# Worked Problems in Binder Design: A Bacterial Nucleotide Hydrolase

The target is an oxidized purine nucleoside triphosphate hydrolase from bacteria, an enzyme that breaks down oxidized building blocks of DNA and RNA. The binder is a minibinder of 85 residues. All structures and binding effects here are computed, not measured; plausible as they are, they remain predictions.

Target sequence: MVHATLCFVIRVGASSCVLLGKKKRGFGMGKYNGIGGKLDPGESPEACIIREVHEEVGLTIPAHALRAVGEITFRFPFEPSFDHFVHVFIATQWDGDPVETAEMEPHWFACHDIPYEKMWQDDAYWLPIVLHGKTIRAEFTFAQDNETVTSWNIHDRDHVSR

Starting design: MGRERIRRAIDRLLDRVDLSDEEREEFRRIAEKLFRRFRRIFRRNGIPDETIKEAHVDYYIDLLKELFVEFVEERDRRRRRRRRQ

The two are predicted to dock like this:
Amino acid sequence: MVHATLCFVIRVGASSCVLLGKKKRGFGMGKYNGIGGKLDPGESPEACIIREVHEEVGLTIPAHALRAVGEITFRFPFEPSFDHFVHVFIATQWDGDPVETAEMEPHWFACHDIPYEKMWQDDAYWLPIVLHGKTIRAEFTFAQDNETVTSWNIHDRDHVSR
Amino acid sequence: MGRERIRRAIDRLLDRVDLSDEEREEFRRIAEKLFRRFRRIFRRNGIPDETIKEAHVDYYIDLLKELFVEFVEERDRRRRRRRRQ
Repeated sequence: MVHATLCFVIRVGASSCVLLGKKKRGFGMGKYNGIGGKLDPGESPEACIIREVHEEVGLTIPAHALRAVGEITFRFPFEPSFDHFVHVFIATQWDGDPVETAEMEPHWFACHDIPYEKMWQDDAYWLPIVLHGKTIRAEFTFAQDNETVTSWNIHDRDHVSR
Repeated sequence: MGRERIRRAIDRLLDRVDLSDEEREEFRRIAEKLFRRFRRIFRRNGIPDETIKEAHVDYYIDLLKELFVEFVEERDRRRRRRRRQ
């Protein structure tokens, strides 16, 4: 199964904001998402996030600023080559300002104004939970269209000390 | 879907600050707009199991607290501007 990463950069304040990227090409083009990508051979999830965030939006995240908040399995029964295991992180420290690249157009959204209707359908089920500070383990299964969620399991986990 | 928990949270916030009846109604409208967004998301995807539902309500309440702080700060700015005019 392919392993990938997803990072949500959070600007904490009176109204906390999350950095999302509008994908400019490929699978999911036009959707907003967190920043991430597939692990290279031998790469840790943390190293992958640091690399992908820098490549896609130009931010430098120190390794100690990453907090693991979730592990999600995505299953595509009608296209099993799409099956992914995703390591989810939050970061509240970084250097630089987000820049647009060939891959992504970055945008800040207030947490009360996250555009779930312009994101993958599963995000609305779990993103609020991790933004509230909980850690999750989840599974999502998609319909034949590879867009519609048909079933899910979400477990609220305390994995910070483990 | 936790409507009573949300209503109580709004009432507790409104009771923390001396607000006029008009200011109270203004914040209730802001809170209702946020709640309508959440209802729309849940309707499209069905309501999650109890654990997910509770976590969504907790998140909504956290967002209301942030919005309330901003609301009070803007109200205070408006009152200061009126005194200067």

The site on the target combines a loop from C111 to W120, helix residues from Q121 to H132, the strand residues W152 and I154, and a small loop at A14 to S16. The starting design has no binding pose that the model predicts with confidence. Each problem applies mutations to the best design so far.

## 1. L34W + H56R + L63S

Problem: L34W falls in the binder's helix 2, H56R and L63S in helix 3. Does the trio help?

Solution: Computed binding goes up, and the variant becomes the best design so far. A pose now appears. W34 hydrogen-bonds to the backbone of the target's H112, R56 does the same at Y125 and lies against I129, and S63 touches H112. The starting design offers no reliable contacts for comparison, so the gain belongs to the trio. Tryptophan and arginine both pair a large contact surface with hydrogen-bonding ability, which may help.

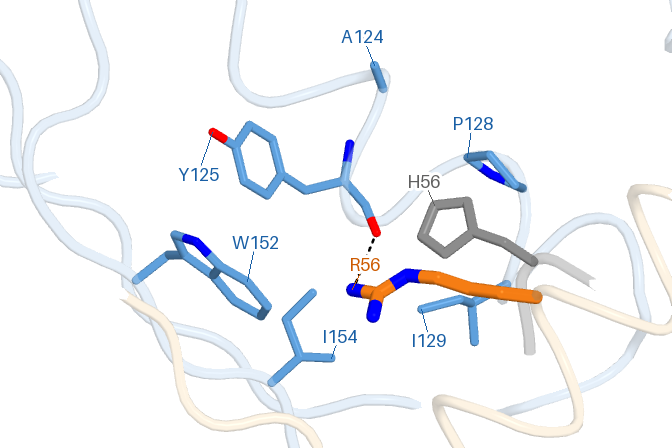
The H56R mutation near target residues A124, Y125, P128, I129, W152 and I154, with the old side chain gray, the new one orange and the target blue. Here and below, any dashes link polar atoms that lie close in one sampled model; the text goes by what most predictions agree on, which may be fewer bonds.

## 2. I41E + D58N + L67I

Problem: I41E is in helix 2; D58N and L67I are in helix 3. What happens when all three change?

Solution: The variant is predicted to be very harmful, and the best design so far stays. Before, the backbone of I41 hydrogen-bonds to the target's Y125, D58 rests on H132 and L67 on H112. Afterward the model finds no dependable pose. Replacing a greasy side chain with a charged one at 41 may be the costliest step, but the trio does not isolate it.

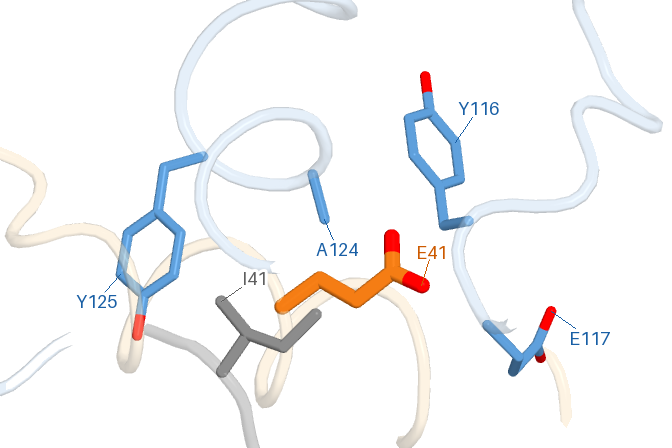
The I41E variant laid onto the earlier design's pose, near target residues Y116, E117, A124 and Y125.

## 3. N45R + I47V

Problem: N45R sits at the end of helix 2 and I47V in the loop just after it. Is the pair an improvement?

Solution: Yes, the pair is computed to be favorable and is carried forward. N45 and I47 had only marginal contact with the target's strand around W152. The pose shifts, and R45 now lies along E117, Q121 and A124, its side chain hydrogen-bonding to the backbone of M119 and its own backbone to Q121 and Y125. V47 meets A124 and Y125. F42 trades Y125 for Y116 and P128, F38 gains D113, and R37 loses a salt bridge with E117. A positive side chain at 45 probably suits the acidic E117.

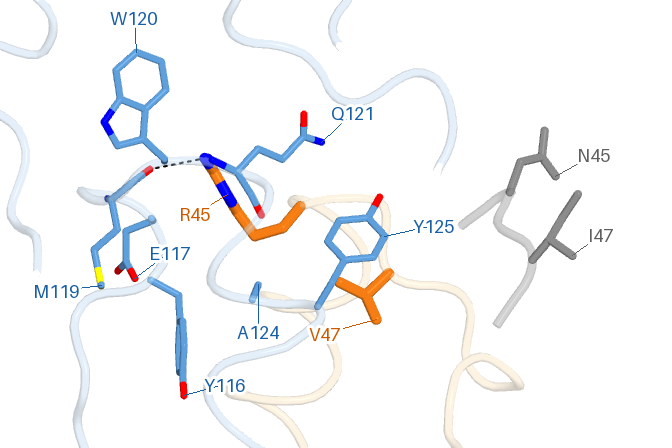
N45R and I47V, with the old binder laid onto the new pose, near target residues Y116, E117, M119, W120, Q121, A124 and Y125.

## 4. G46A + S63E + E66V

Problem: G46A changes the loop after helix 2, while S63E and E66V change helix 3. Can the interface absorb them?

Solution: Predicted affinity is far lower, so the best design so far is unchanged. The backbone of G46 had hydrogen-bonded to the target's Y125, S63 had touched H112, and E66 had leaned on S15 while its side chain hydrogen-bonded to the backbone of S16. No trustworthy pose survives. Valine's side chain cannot hydrogen-bond, a likely part of the loss, though the three mutations are not separated.

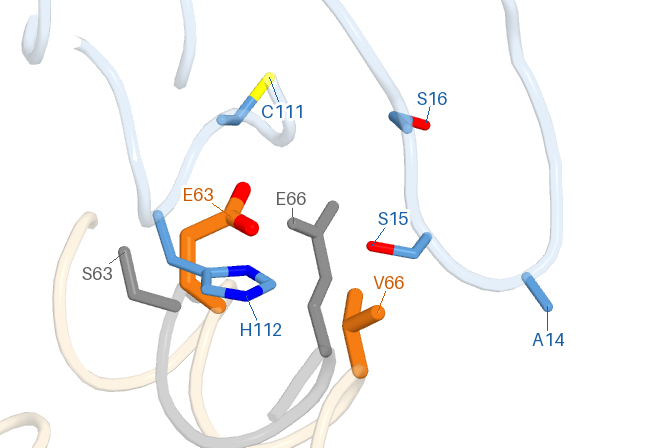
E66V and S63E near target residues A14, S15, S16, C111 and H112.

## 5. D58T + Y59W + E70R

Problem: All three mutations lie along helix 3. One swaps an aromatic for a larger one, and another reverses a charge. What is the effect?

Solution: Computed binding goes down steeply; nothing is carried forward. The best design so far has D58 against the target's H132, Y59 hydrogen-bonded to Y116 and to the backbone of C111 while resting on P128, and E70 hydrogen-bonded to S15 and H112. The variant has no confidently modelled pose. Turning the acid at 70 into a base may spoil its hydrogen bonds, but any of the three could matter.

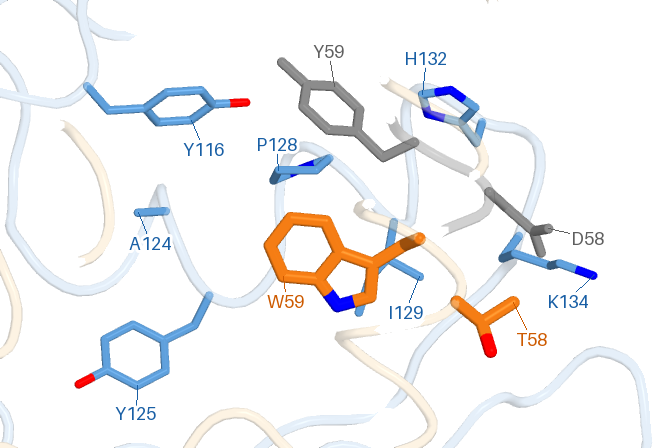
Y59W and D58T near target residues Y116, A124, Y125, P128, I129, H132 and K134.

## 6. S63L

Problem: A single mutation in helix 3 replaces a small polar side chain with a larger greasy one. Better or worse?

Solution: Worse: S63L is predicted to be harmful here, and S63 stays. Yet L63 touches more of the target than serine did, reaching C111 as well as H112. The losses are elsewhere, as Y59 gives up its hydrogen bond to Y116 and A55 its contact with I129, while Y59 gains L131 and H132. The local gain may simply not repay the polar contact lost at Y59.

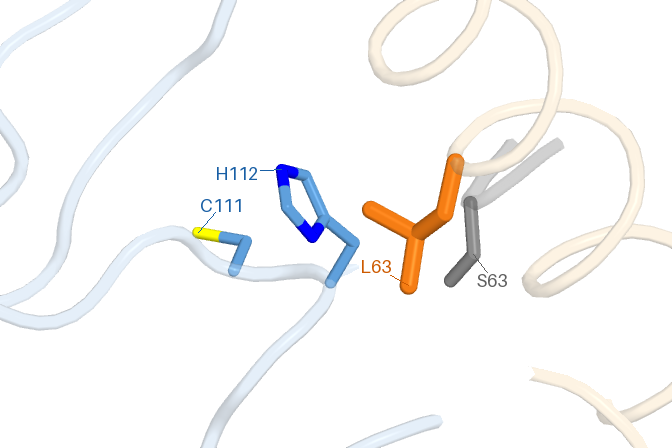
S63L near target residues C111 and H112.

## 7. R37K + E66R + E70K

Problem: R37K, in helix 2, keeps its charge. E66R and E70K, in helix 3, reverse theirs. How does the variant fare?

Solution: It is computed to be strongly unfavorable and is set aside. R37 had formed a salt bridge with the target's D113, E66 had hydrogen-bonded to the backbone of S16, and E70 to S15 and H112. The model no longer places the binder with confidence. Because lysine keeps the positive charge at 37, the two reversals look the likelier culprits, though this remains an inference.

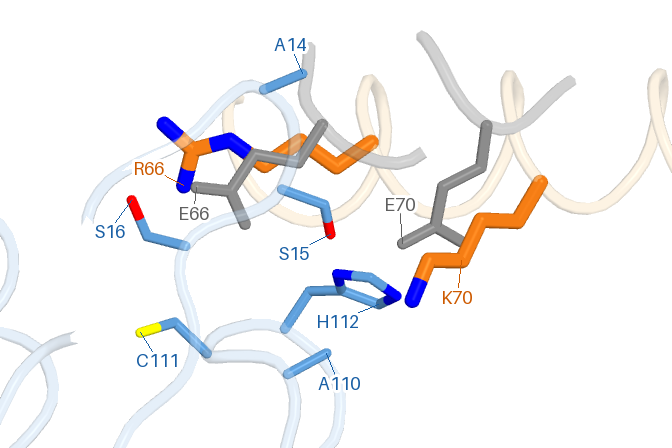
E66R and E70K near target residues A14, S15, S16, A110, C111 and H112.

## 8. R45Y

Problem: At the end of helix 2, arginine gives way to an aromatic. Does tyrosine serve as well?

Solution: No, predicted affinity is lower, and R45 is kept. Y45 still lies against the target's E117 and Q121 and hydrogen-bonds to the backbone of E117, but it loses A124, the backbone of M119 and its own backbone's bond to Q121. F38 also leaves D113, F42 leaves P128, and G46 loses its backbone bond to Y125. R37 gains a salt bridge with E117. Tyrosine has no positive charge to set beside E117, which may explain part of the drop.

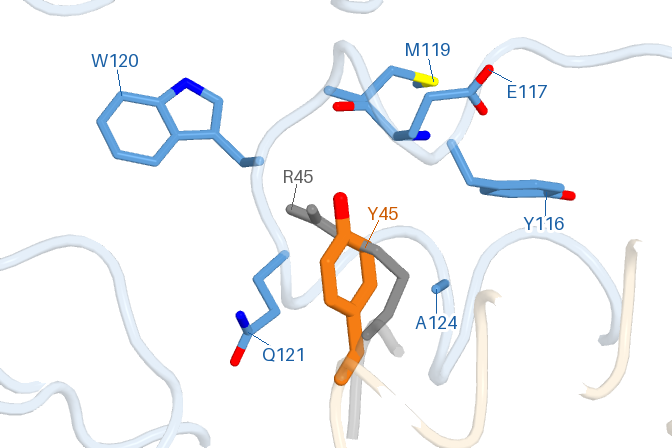
R45Y near target residues Y116, E117, M119, W120, Q121 and A124.

## 9. T51L

Problem: Near the start of helix 3, threonine becomes the greasier leucine. What follows?

Solution: Computed binding goes up, and L51 joins the best design so far. Where T51 touched only the target's W152, L51 reaches Y125, W152 and I154. The added greasy surface probably suits this aromatic and aliphatic patch. As the only mutation, T51L earns the credit itself.

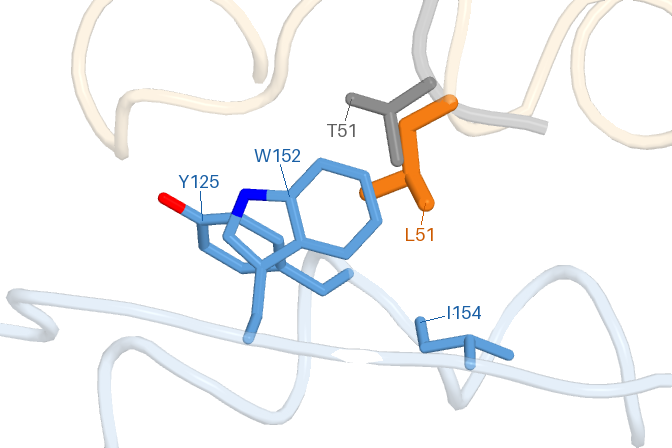
T51L near target residues Y125, W152 and I154.

## 10. W34A + F42Y + A55F

Problem: Helix 2 loses a large aromatic through W34A and gains a hydroxyl through F42Y; helix 3 gains an aromatic through A55F. What is the net result?

Solution: The net result is predicted to be very harmful, and the best design so far holds. A34 has no lasting contact, whereas W34 had rested on the target's H112 and hydrogen-bonded to its backbone. Y42 keeps the contacts of F42 with Y116, A124 and P128, and F55 adds K134 to I129. F38 loses D113 and Y116, and D58 loses its hydrogen bond to H132. The loss of the tryptophan side chain is the most visible suspect, not a proven one.

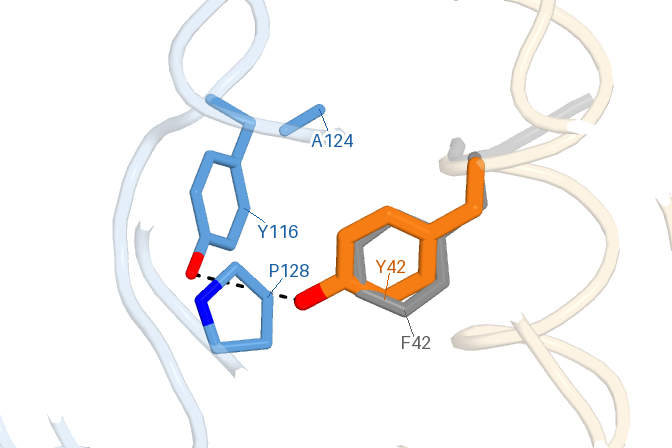
F42Y near target residues Y116, A124 and P128.

## 11. D11E + W34F + F35Y

Problem: D11E lies in helix 1, W34F and F35Y in helix 2. Is this gentler set tolerated?

Solution: Not fully: computed binding goes down, and the mutations are dropped. Positions 11 and 35 have no steady contact with the target before or after. F34 still lies against H112 but loses the hydrogen bond to its backbone, since phenylalanine has no polar group to make one. F38 again loses D113 and Y116, while I41 and R45 gain Y116. Suspicion falls on W34F, but this variant cannot confirm it.

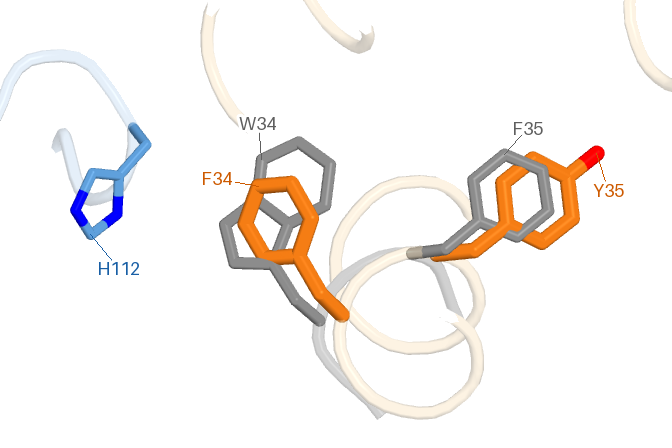
W34F and F35Y near target residue H112.

## 12. R45Y + E70R

Problem: Tyrosine returns at 45 in helix 2, now with a charge reversal at 70 in helix 3. How does the pair do?

Solution: The pair is computed to be strongly unfavorable, so neither mutation is kept. Y45 again exchanges the target's M119 backbone and A124 for E117. R70 loses the hydrogen bonds to S15 and H112 and retains only faint contact there. R45Y alone did less damage, though in an earlier background, so E70R probably adds harm; a base is a poor stand-in for an acid that was hydrogen-bonding.

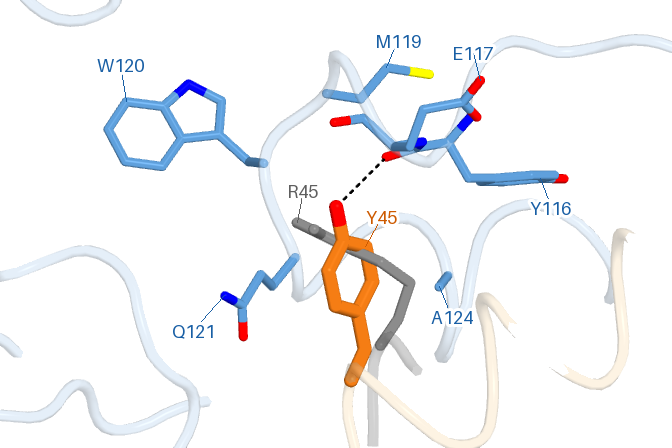
R45Y near target residues Y116, E117, M119, W120, Q121 and A124.

## 13. W34F

Problem: The helix 2 mutation from problem 11 is now made alone. Does it matter by itself?

Solution: It does: W34F is predicted to be harmful, and W34 remains. F34 keeps its place against the target's H112 but not the hydrogen bond to its backbone, and F38 loses D113 and Y116. Phenylalanine is aromatic too, so an aromatic ring alone seems insufficient at 34.

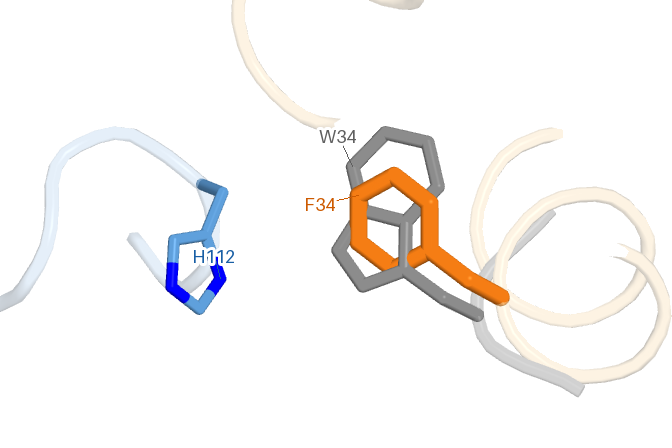
W34F near target residue H112.

## 14. F38Q + A55P + S63L

Problem: F38Q trades an aromatic for a polar side chain in helix 2. A55P and S63L change helix 3, the latter revisiting problem 6. What does the combination do?

Solution: Predicted affinity is higher, and all three mutations enter the best design so far. The contacts are mixed. Q38 gives up the target's D113 and Y116 for a faint touch on H112, P55 loses I129, and L63 adds C111 to H112. Elsewhere R45 gains the backbone of Y116, P48 gains Y125 and E50 gains W152, while D58 loses H132 and Y59 the backbone of C111. S63L failed alone in an earlier background, so the credit stays with the set, and the contacts do not settle why.

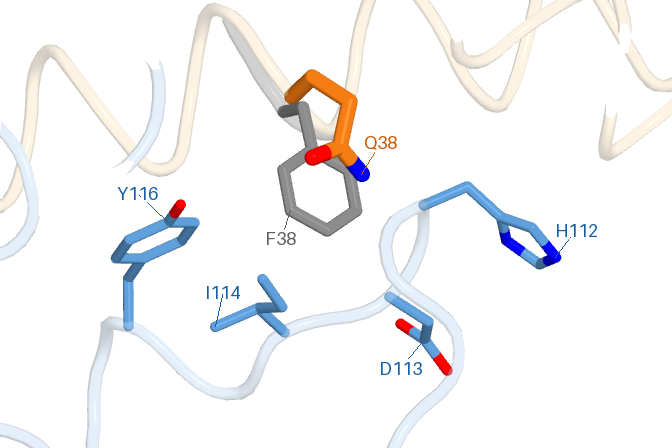
F38Q near target residues H112, D113, I114 and Y116.

## 15. I52Q + R56V + L64I

Problem: Three helix 3 mutations come together, and only position 56 touches the target. How much changes?

Solution: Very little; the variant is predicted to be harmless, but with no gain it is not carried forward. R56 had hydrogen-bonded to the backbones of the target's A124 and Y125 and rested on P128, and V56 does none of this. R45, E50 and Y59 each lose a contact too, while P55 regains I129. The contacts do not explain why the result holds level.

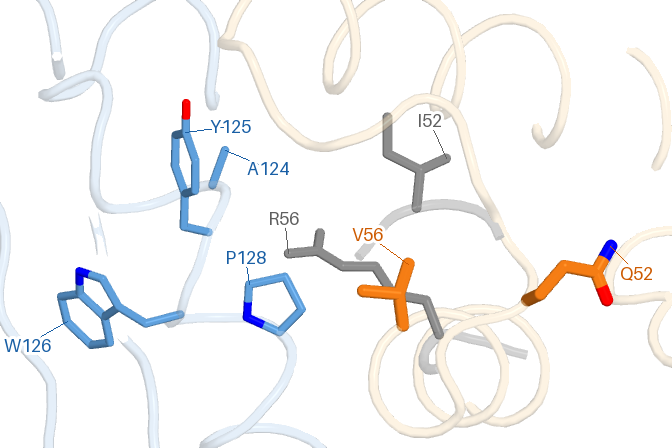
R56V and I52Q near target residues A124, Y125, W126 and P128.

## 16. F42W + L51F + E66L

Problem: F42W enlarges an aromatic in helix 2, L51F puts one in helix 3, and E66L removes a charge there. Is bigger and greasier better?

Solution: Not in this case, as computed binding falls sharply and the best design so far stays. F42 had lain against the target's Y116, A124 and P128, L51 against Y125 and W152, and E66 had hydrogen-bonded to S16 and its backbone. No confident placement remains. Leucine cannot replace the hydrogen bonds of E66, but the larger rings may be at fault as well.

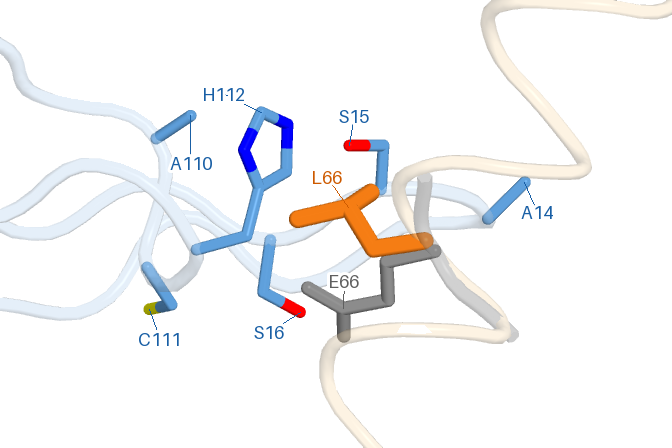
The E66L variant laid onto the earlier design's pose, near target residues A14, S15, S16, A110, C111 and H112.

## 17. R37S + Y59F + E66L

Problem: R37S in helix 2 and Y59F and E66L in helix 3 each strip away polar or charged groups. Can the binder spare them?

Solution: Apparently not; the variant is computed to be unfavorable, and the earlier residues stay. S37 loses the salt bridge with the target's D113. F59 keeps P128 and H132 but not the hydrogen bond to Y116. L66 keeps only weak contact around S15 and S16. The shared theme is lost polar pairing, with no way to divide the blame.

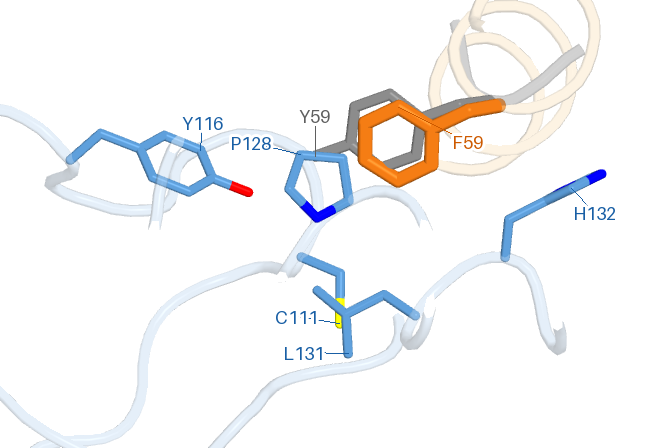
Y59F near target residues C111, Y116, P128, L131 and H132.

## 18. G2N + K53R + L64I

Problem: G2N in helix 1 and K53R and L64I in helix 3 all sit away from the target. Can they matter?

Solution: They can, as computed binding goes up and the trio is carried forward. None of the three residues has steady contact with the target before or after, and the only listed change is that E66 loses its hydrogen bond to the side chain of S16. The contacts therefore do not explain the gain.

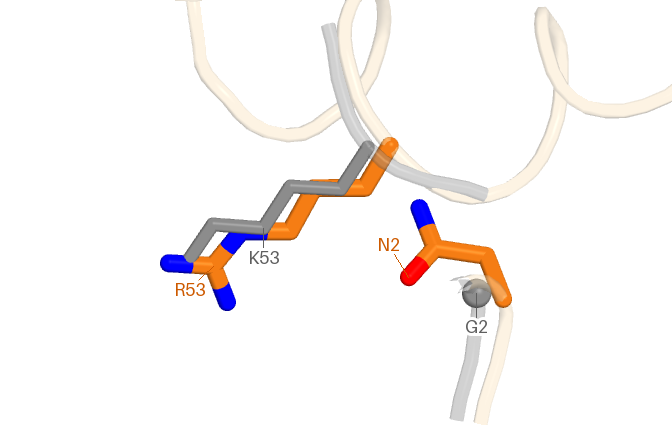
G2N and K53R, with no target residue close enough to be drawn.

## The overall best

The variant from problem 18 is the overall best, with predicted binding far better than the start and a confidently modelled interface.

Final design: MNRERIRRAIDRLLDRVDLSDEEREEFRRIAEKWFRRQRRIFRRRGVPDELIREPRVDYYIDLIKELFVEFVEERDRRRRRRRRQ

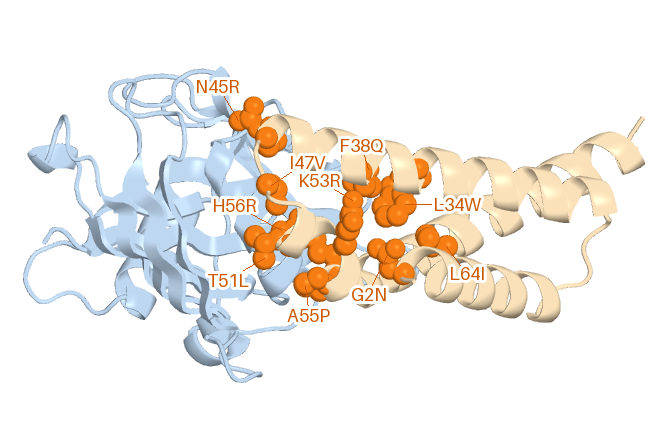
The whole final complex, target pale blue and binder pale orange, with the side chains that differ from the start as orange spheres.

## What this target wants from a binder

The predictions favor a binder whose helices 2 and 3, and the loop between them, carry the interface. At 34, they favor tryptophan, which covers the target's H112 and hydrogen-bonds to its backbone; phenylalanine alone is worse. At 45, arginine suits the stretch from Y116 to A124 better than tyrosine does. At 51, leucine fits Y125 and W152 better than threonine.

Other lessons rest on mutations made together. Acids at 66 and 70 serve the S15, S16 and H112 region, and every variant replacing either one loses. R37, facing D113, and Y59, beside Y116 and P128, also look worth keeping, as do F42 and G46. Leucine at 63 depends on its surroundings: it fails alone early on, then belongs to a winning set. The value of arginine at 56 is unclear, because a variant without it holds level.

What to avoid, then, is reversing the acids near S15, giving up polar groups that pair with the target, and assuming that a larger side chain or an extra contact must help.